Binder recognition of a twin-arginine translocation signal domain-containing protein

The surface covered by the binder combined a helical stretch near the target's N terminus, a patch of nonpolar side chains near its C terminus, and loops bearing arginines. The target was a bacterial twin-arginine translocation signal domain-containing protein, and the 91-residue minibinder faced it mainly with helix 3, helix 4 and the loop between them.

Target sequence: MPRRRDFLSQLGLAAAALAMDAAELRAESAPQQSNWDTSWLDRLAKARYRVVFNANVIDDGGVFSYASTFFDQYHEVHNTTDAETIPVVVFRRLGTPMALNDHLWDRYELGKETKTDDRDTGTAARRNVFWPAGRSAGNAATKIETLHKRGMISLVCNISLGNMGRRFAEQANRNVEEVQQEVRTNLVPGAIVVPSGVYALIRAQNAGCAFMPGS

Starting binder: SKIEQAKNIINSLNISDEDKEAGIKVVEQAESMSLSQLEGAIEGTEAILYEMEKKDTGTPDSEVEDLFHMLLTVAAILYQAKAKKEAELAQ

A model of the two together, with the target as the first chain:
Amino acid sequence: MPRRRDFLSQLGLAAAALAMDAAELRAESAPQQSNWDTSWLDRLAKARYRVVFNANVIDDGGVFSYASTFFDQYHEVHNTTDAETIPVVVFRRLGTPMALNDHLWDRYELGKETKTDDRDTGTAARRNVFWPAGRSAGNAATKIETLHKRGMISLVCNISLGNMGRRFAEQANRNVEEVQQEVRTNLVPGAIVVPSGVYALIRAQNAGCAFMPGS
Amino acid sequence: SKIEQAKNIINSLNISDEDKEAGIKVVEQAESMSLSQLEGAIEGTEAILYEMEKKDTGTPDSEVEDLFHMLLTVAAILYQAKAKKEAELAQ
């Protein structure tokens, strides 16, 4: 990975240049898969109020409290319905496990890895405790299952999924491609995989989302 | 006021003074840029963000998180300035 200072020196050069060769940079980032699901952008275009959350850490699911509050406060102040208010959550980096289903939480012991306890068992979680509205300690209103029913959009960074799959394969002494496929097919119901979390955050802002940068 | 808020955010981050200065400079210049300059600055900022994410291993590092925060804040200001410039040119 390039050093942090190298990235920020490039920012300074980009700003000072004022007429960077965008074609060179865009060619390096050109889409290599034409089957990405972009339907979530059409849904955003229809909303009255939109916000995107950078879920870059678990933070005990704090992002879901913010999404729930977004629905409720806009209803209270502006008399909106859930259909008029769309929170978008982008799972990336250290927040990515919250988008993974129970199979992966159990198989790869994500509760121990992320120091996430299951309050119903009193032990490290062996399921995605952020998903289920029923049969789980905590506020049902802030569970992903409930929020999806209200219209929250969950986007998952493909780069983060790839990194997790590689790490899981190494830990379990398994084939990397098999585990990466396992990870990408074992998401919470309704999650949409995007090329990268940064792509999703940028496109959501361009679609009119207010931006909540996370931690 | 959004520019002022962005500067306050950047100054509050746990990143080096050099990084803060770079981000603040872009934020301050955004509304004086031409459409072509804004497009270039946006693509440059996005390229840095994409490279950071592509090479990120997900290791906990609050400074890395704050660098993402700064760059996403800069991008938001550039998009705002671009939309304003486009509206002015469409008149």
């Amino acid at each position: 990975m390039p050093r942090r200072r190298d990235f920020l020196s490039q920012l300074g050069l980009a700003a000072a240049a004022l007429a960077m060769d965008a074609a060179e940079l865009r060619a390096e980032s050109a889409p290599q898969q034409s089957n990405w699901d972009t339907s979530w952008l059409d849904r955003l275009a229809k909303a009255r109020y939109r916000v995107v959350f950078n879920a870059n850490v678990i933070d005990d699911g704090g992002v879901f409290s913010y999404a729930s509050t977004f629905f409720d406060q806009y209803h209270e102040v502006h008399n909106t319905t859930d259909a008029e208010t769309i929170p978008v959550v982008v799972f990336r980096r250290l927040g990515t496990p919250m988008a993974l289903n129970d199979h992966l939480w159990d198989r790869y012991e994500l509760g121990k890895e992320t120091k996430t306890d299951d309050r119903d068992t009193g032990t490290a979680a062996r399921r995605n405790v952020f998903w289920p509205a029923g049969r789980s300690a905590g506020n049902a209103a802030t569970k992903i299952e409930t929020l999806h029913k209200r219209g929250m959009i969950s986007l998952v960074c493909n780069i983060s999924l790839g990194n997790m799959g590689r790490r899981f394969a190494e830990q379990a002494n398994r084939n990397v491609e098999e585990v990466q496929q396992e990870v990408r097919t074992n998401l919470v119901p309704g999650a949409i995989v995007v090329p990268s979390g940064v792509y999703a955050l940028i496109r959501a802002q361009n679609a009119g989302c207010a931006f909540m940068p996370g931690s | 006021s959004k520019i002022e808020q962005a500067k306050n955010i950047i100054n509050s981050l746990n990143i080096s003074d050099e990084d803060k200065e770079a981000g603040i400079k872009v934020v301050e210049q955004a509304e004086s840029m031409s459409l072509s300059q804004l497009e270039g600055a946006i693509e440059g900022t996005e390229a840095i963000l994409y490279e950071m994410e592509k090479k990120d291993t997900g290791t906990p590092d609050s400074e890395v998180e704050d660098l993402f925060h700064m760059l996403l804040t800069v991008a938001a200001i550039l998009y705002q300035a671009k939309a304003k410039k486009e509206a002015e040119l469409a008149q």

Nothing was measured in a laboratory: every structure and every effect was a computed prediction. Each round made replacements in the best design so far and was judged against it.

In round 1, D19G+L72T was computed to be unfavorable. Leu72 in binder helix 4 had rested against the target's Leu201 and Phe211, whereas the smaller, polar threonine hydrogen-bonded to target Gln205. In helix 2, glycine gave up Asp19's contact with target Leu8. Lost nonpolar packing was a plausible cause, although glycine can also destabilize a helix.

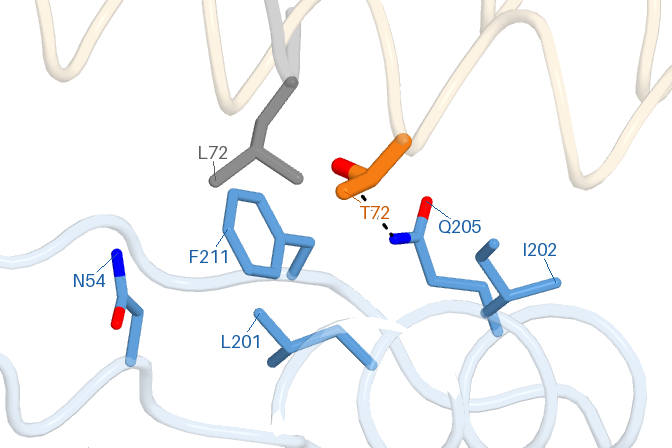
L72T is shown near target Leu201, Gln205 and Phe211, with the old side chain gray, the new one orange and target residues blue. Here and below, any dashes link polar atoms that lie close in one sampled model; the text follows the consensus of the predictions, so the two can differ.

In round 2, D19Q+Y50K was predicted to diminish binding. The variant could not be placed reliably on the target, so its contacts were unknown. Beforehand, binder Asp19 had touched target Leu8, while Tyr50 in helix 3 had only grazed the target around Val198 and Tyr199.

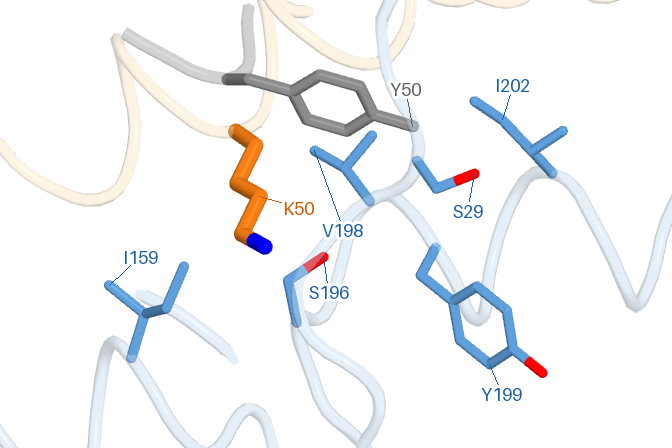
Y50K is shown with target Ser196, Val198 and Tyr199.

Round 3 tried Y50M+D56Q, which was computed to be unfavorable. Again no dependable arrangement emerged. Neutral glutamine could not retain the salt bridge from the binder's loop residue Asp56 to target Arg93. Both this variant and the previous one also lacked Tyr50, hinting that its ring mattered more than its light contacts suggested.

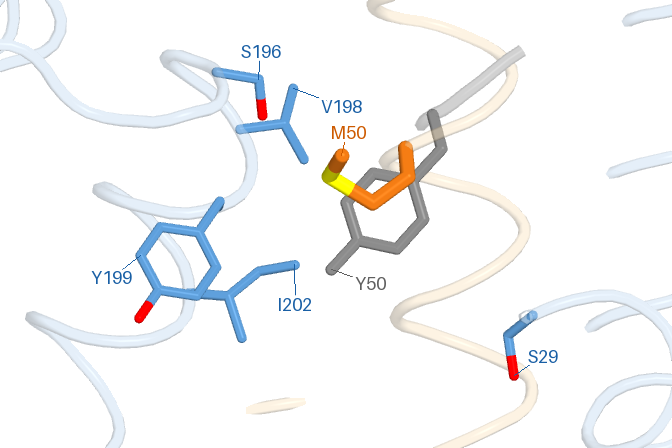
Y50M is shown among target Val198, Tyr199 and Ile202.

In round 4, F68V+Y79N was predicted to boost binding greatly, and both helix 4 replacements were carried forward. Phe68 had pressed against the target's Arg92, Arg93 and Val198, a site that valine scarcely reached. Asn79 kept the tyrosine's contact with target Asn206 but not with Ile202. The binder shifted, bringing its Glu53 against target Ile159 and its Glu65 against target Asn56. Shedding aromatic bulk may have let it settle better, though neither replacement could be credited alone.

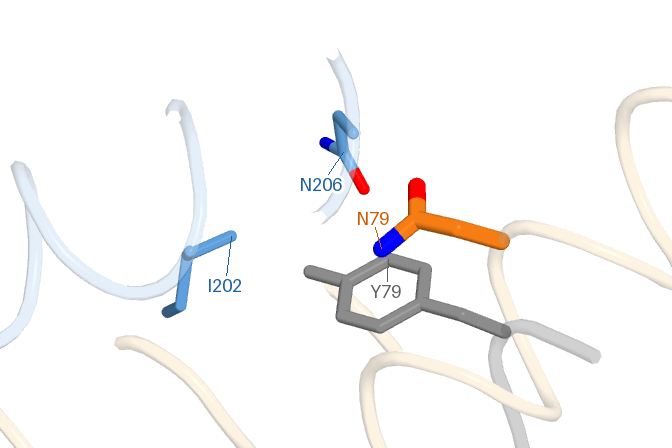
Y79N is shown beside target Ile202 and Asn206.

Round 5 introduced E63F+M70E, which was computed to be neutral and was not kept. By then, position 63 in binder helix 4 had no persistent partner, and phenylalanine found none. Met70 had lain against target Leu13, whereas glutamate merely brushed target Leu8. A new contact between binder Asp19 and that leucine may have offset the loss.

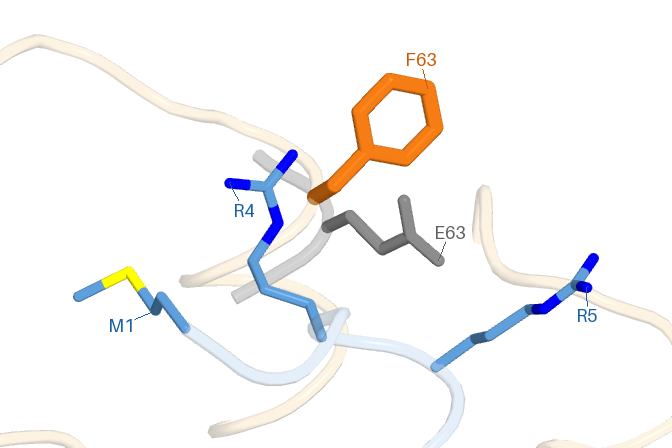
E63F is shown with target Met1, Arg4 and Arg5.

In round 6, L49I+K54E was computed to be strongly unfavorable. In binder helix 3, isoleucine preserved Leu49's contact with target Val198, but glutamate largely lost Lys54's packing against target Ile159. Binder Glu53 also lost a hydrogen bond to the backbone of target Gly197. Either the charge reversal or isoleucine's branching near the backbone could have unsettled the helix.

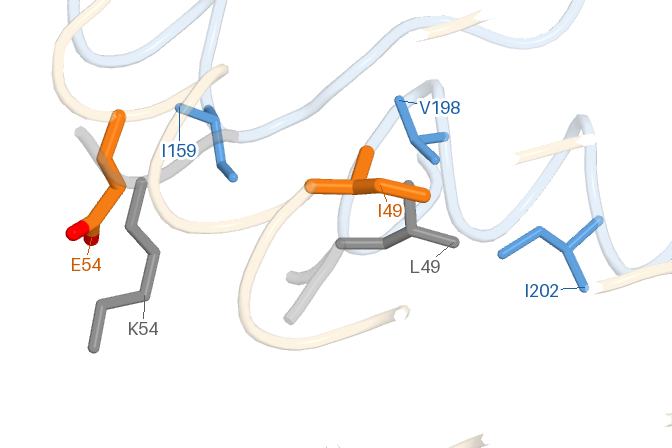
L49I+K54E is shown against target Ile159, Val198 and Ile202.

The pair in round 7, E46L+P60I, was predicted to diminish binding sharply. Leucine kept the contact of Glu46, in binder helix 3, with target Ile202 and added target Tyr199. In the loop, isoleucine touched target Leu94 as Pro60 had. Yet the binder moved, parting its Glu53 from target Gly197 and its Glu65 from target Asn56. Extra nonpolar contact apparently did not compensate, and losing proline may have loosened the loop.

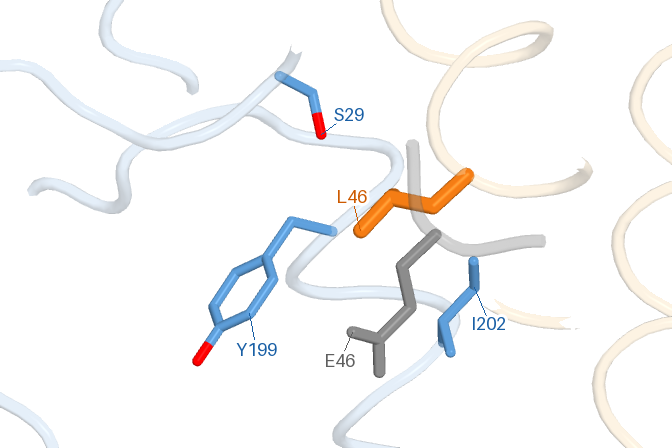
E46L is shown near target Tyr199 and Ile202.

In round 8, E46M+E63R was computed to be highly unfavorable. Methionine still met target Ile202, but binder Arg63 placed a positive charge close to target Arg4, and binder Glu65 lost a hydrogen bond to target Asn54. Repulsion offered one explanation, and the removal of Glu46, shared with the previous round, offered another.

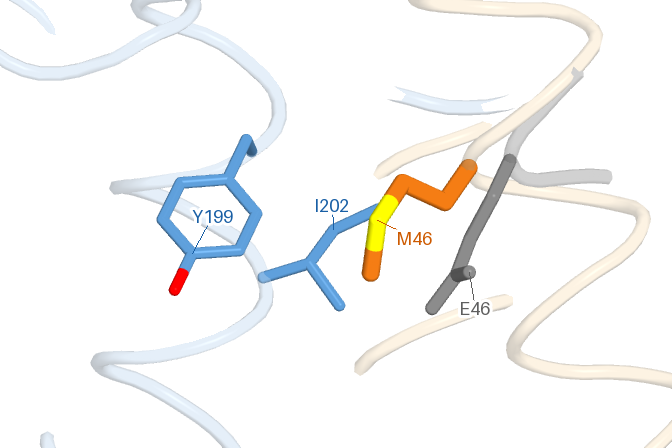
E46M is shown beside target Tyr199 and Ile202.

Round 9 brought K55A+T57D, which was predicted to boost binding and gave the new best design so far. Lys55, at the end of binder helix 3, had lacked a stable partner, whereas alanine nestled against target Arg4 and hydrogen-bonded to it through the backbone. Loop position 57 made no lasting contact before or after, but neighboring Asp56 gained a backbone hydrogen bond to target Asn163. Removing a positive charge and adding a negative one may also have suited this arginine-rich region.

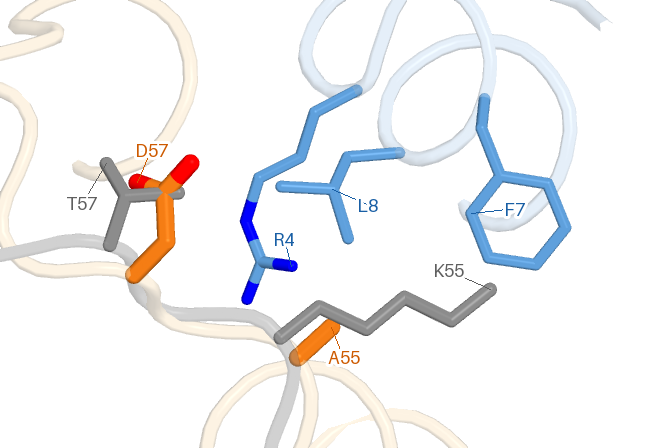
K55A+T57D is shown with target Arg4, Phe7 and Leu8.

In round 10, E46S+V64I was predicted to diminish binding greatly. The short serine hardly reached target Ile202, against which Glu46 had lain. In binder helix 4, Val64 had skimmed target Arg93, while isoleucine packed against target Leu8. Leucine, methionine and serine at position 46 had now all accompanied large setbacks, suggesting a preference for glutamate that its contacts did not explain.

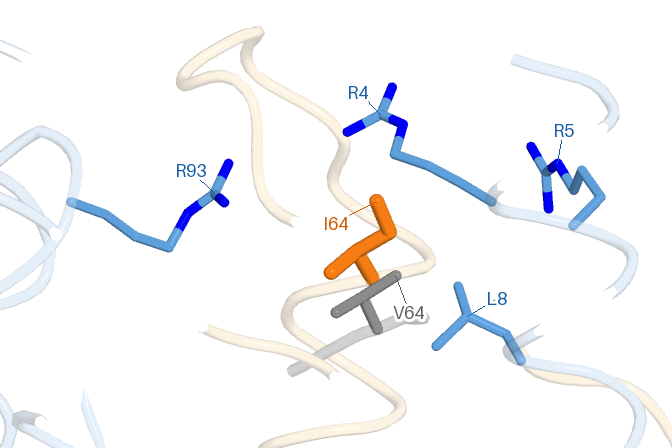
V64I is shown among target Arg4, Leu8 and Arg93.

Round 11 combined L49I+D56P, and the result was computed to be strongly unfavorable. Isoleucine again retained contact with target Val198. Proline, however, lost Asp56's salt bridge to target Arg93 and its backbone hydrogen bond to target Asn163, and binder Thr59 also let go of that arginine. Disruption of the loop seemed likely, but L49I, common to this round and round 6, remained suspect too.

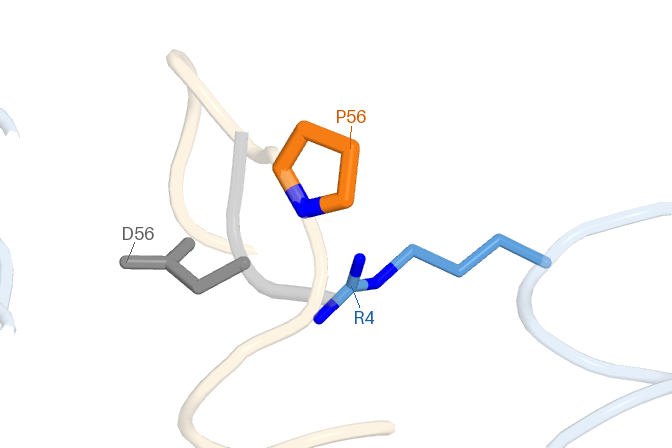
D56P is shown near target Arg4, with the old binder laid onto the new pose.

In round 12, E53Y+V68Q was predicted to diminish binding severely. No trustworthy placement was found. Glu53 in binder helix 3 had formed a salt bridge with target Arg92 and a hydrogen bond to the backbone of target Val198, roles that a bulky, neutral tyrosine would probably fill poorly. Glutamine may also have crowded the site that binder Val68 had only lightly touched.

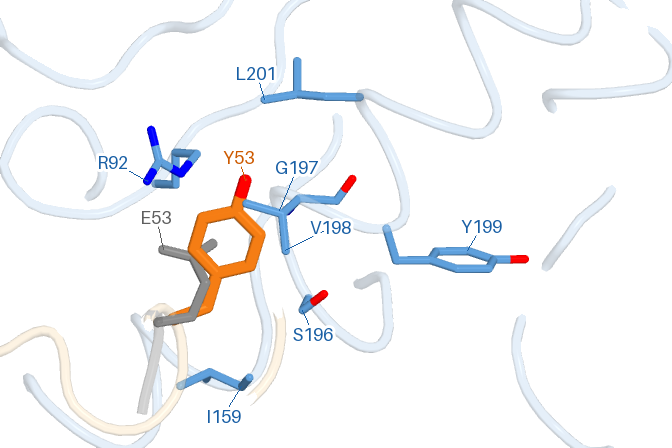
E53Y is shown with target Arg92, Ile159 and Val198, the variant being laid onto the earlier design's pose.

The replacements of round 13, E65N+L67H, were computed to be unfavorable. In binder helix 4, asparagine kept Glu65's hydrogen bonds to the target's Asn54 and Asn56 and reached its Gly214 and Ser215, but forfeited the salt bridges to its Arg92 and Arg93. Histidine lost Leu67's contact with target Ser9. Neutral hydrogen bonding may have been an inadequate substitute for charge pairing.

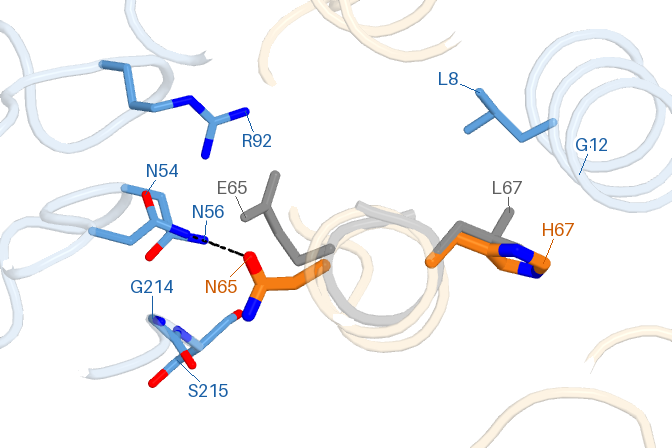
E65N+L67H is shown with target Leu8, Asn54, Asn56, Arg92 and Gly214.

In round 14, D19E+I48M was predicted to leave binding essentially unchanged and was not retained. Glutamate lost binder Asp19's contact with target Leu13, and methionine lost the faint touch of Ile48, in helix 3, on target Leu11. Both contacts appeared dispensable.

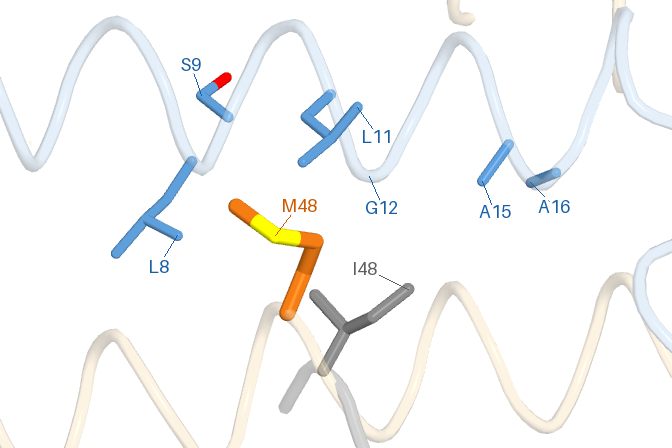
I48M is shown near target Leu8, Leu11 and Ala15.

Round 15 tried E43K+A55M, which was computed to be neutral and was set aside. In binder helix 3, lysine traded Glu43's salt bridge with target Arg26 for packing against target Leu25. Methionine surrendered Ala55's contacts with target Arg4 and just grazed target Gln10. The gain in round 9 therefore may not have depended on alanine itself.

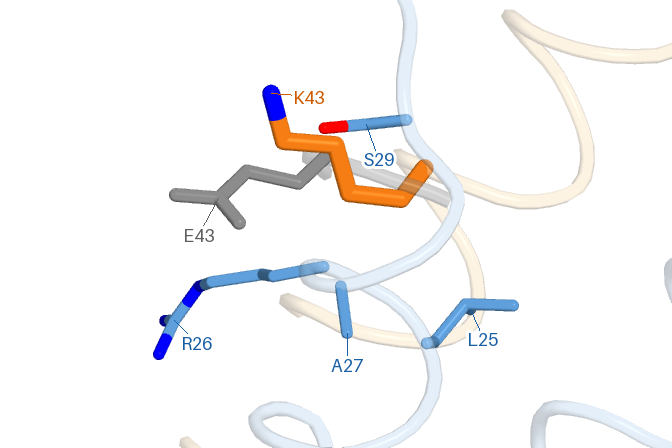
E43K is shown beside target Leu25 and Arg26.

In round 16, D19E+Q37E was predicted to have little effect on binding and was not adopted. Binder position 19 again lost touch with target Leu13, while position 37 in helix 3 went from no regular contact to a marginal one with target Ala22. Both seemed peripheral.

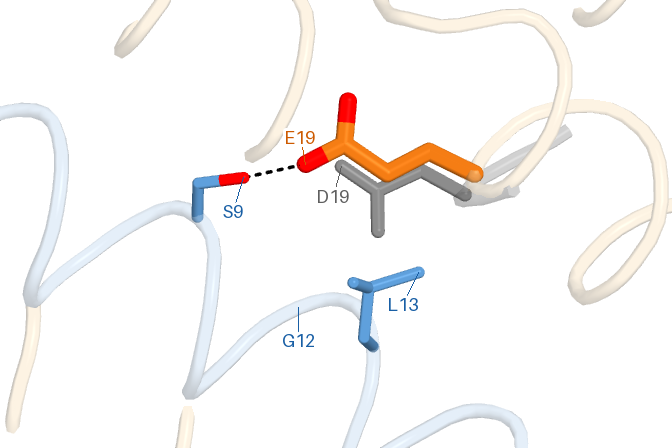
D19E is shown with target Ser9, Gly12 and Leu13.

The best design overall came from round 9. It carried F68V+Y79N+K55A+T57D and was predicted to bind far better than the starting binder, with a confidently modelled interface.

Final binder: SKIEQAKNIINSLNISDEDKEAGIKVVEQAESMSLSQLEGAIEGTEAILYEMEKADDGTPDSEVEDLVHMLLTVAAILNQAKAKKEAELAQ

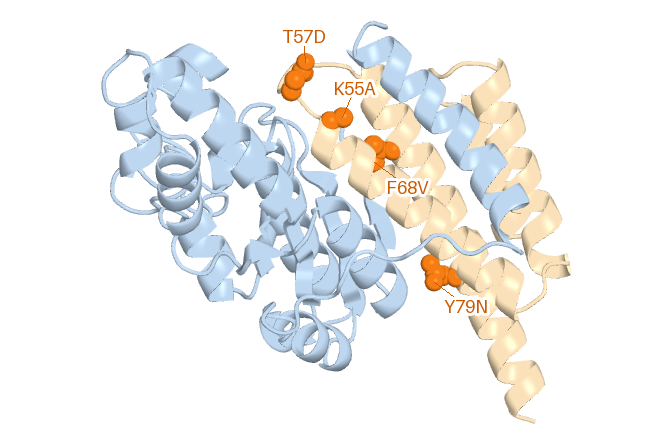
The final complex is shown with the target pale blue, the binder pale orange and the side chains that differ from the start as orange spheres.

Taken together, the predictions favored a binder that met the target's Arg92 and Arg93 with acidic side chains, supplied by Glu53, Asp56 and Glu65. Alongside these, binder Leu49, Leu72 and Ala75 covered the target's nonpolar patch of Val198, Leu201, Ile202 and Phe211. The preferred binder had the smaller valine and asparagine in place of aromatic rings at positions 68 and 79, lacked lysine at 55, carried aspartate at 57, and kept Glu46, Tyr50, Lys54 and Pro60. Because replacements came in pairs, each individual preference remained an inference. The predictions argued against removing the central acidic side chains, putting isoleucine at binder position 49 or a small polar residue at 72, setting a positive charge at 63 beside target Arg4, and exchanging Glu46 for a nonpolar residue, even one that added contacts.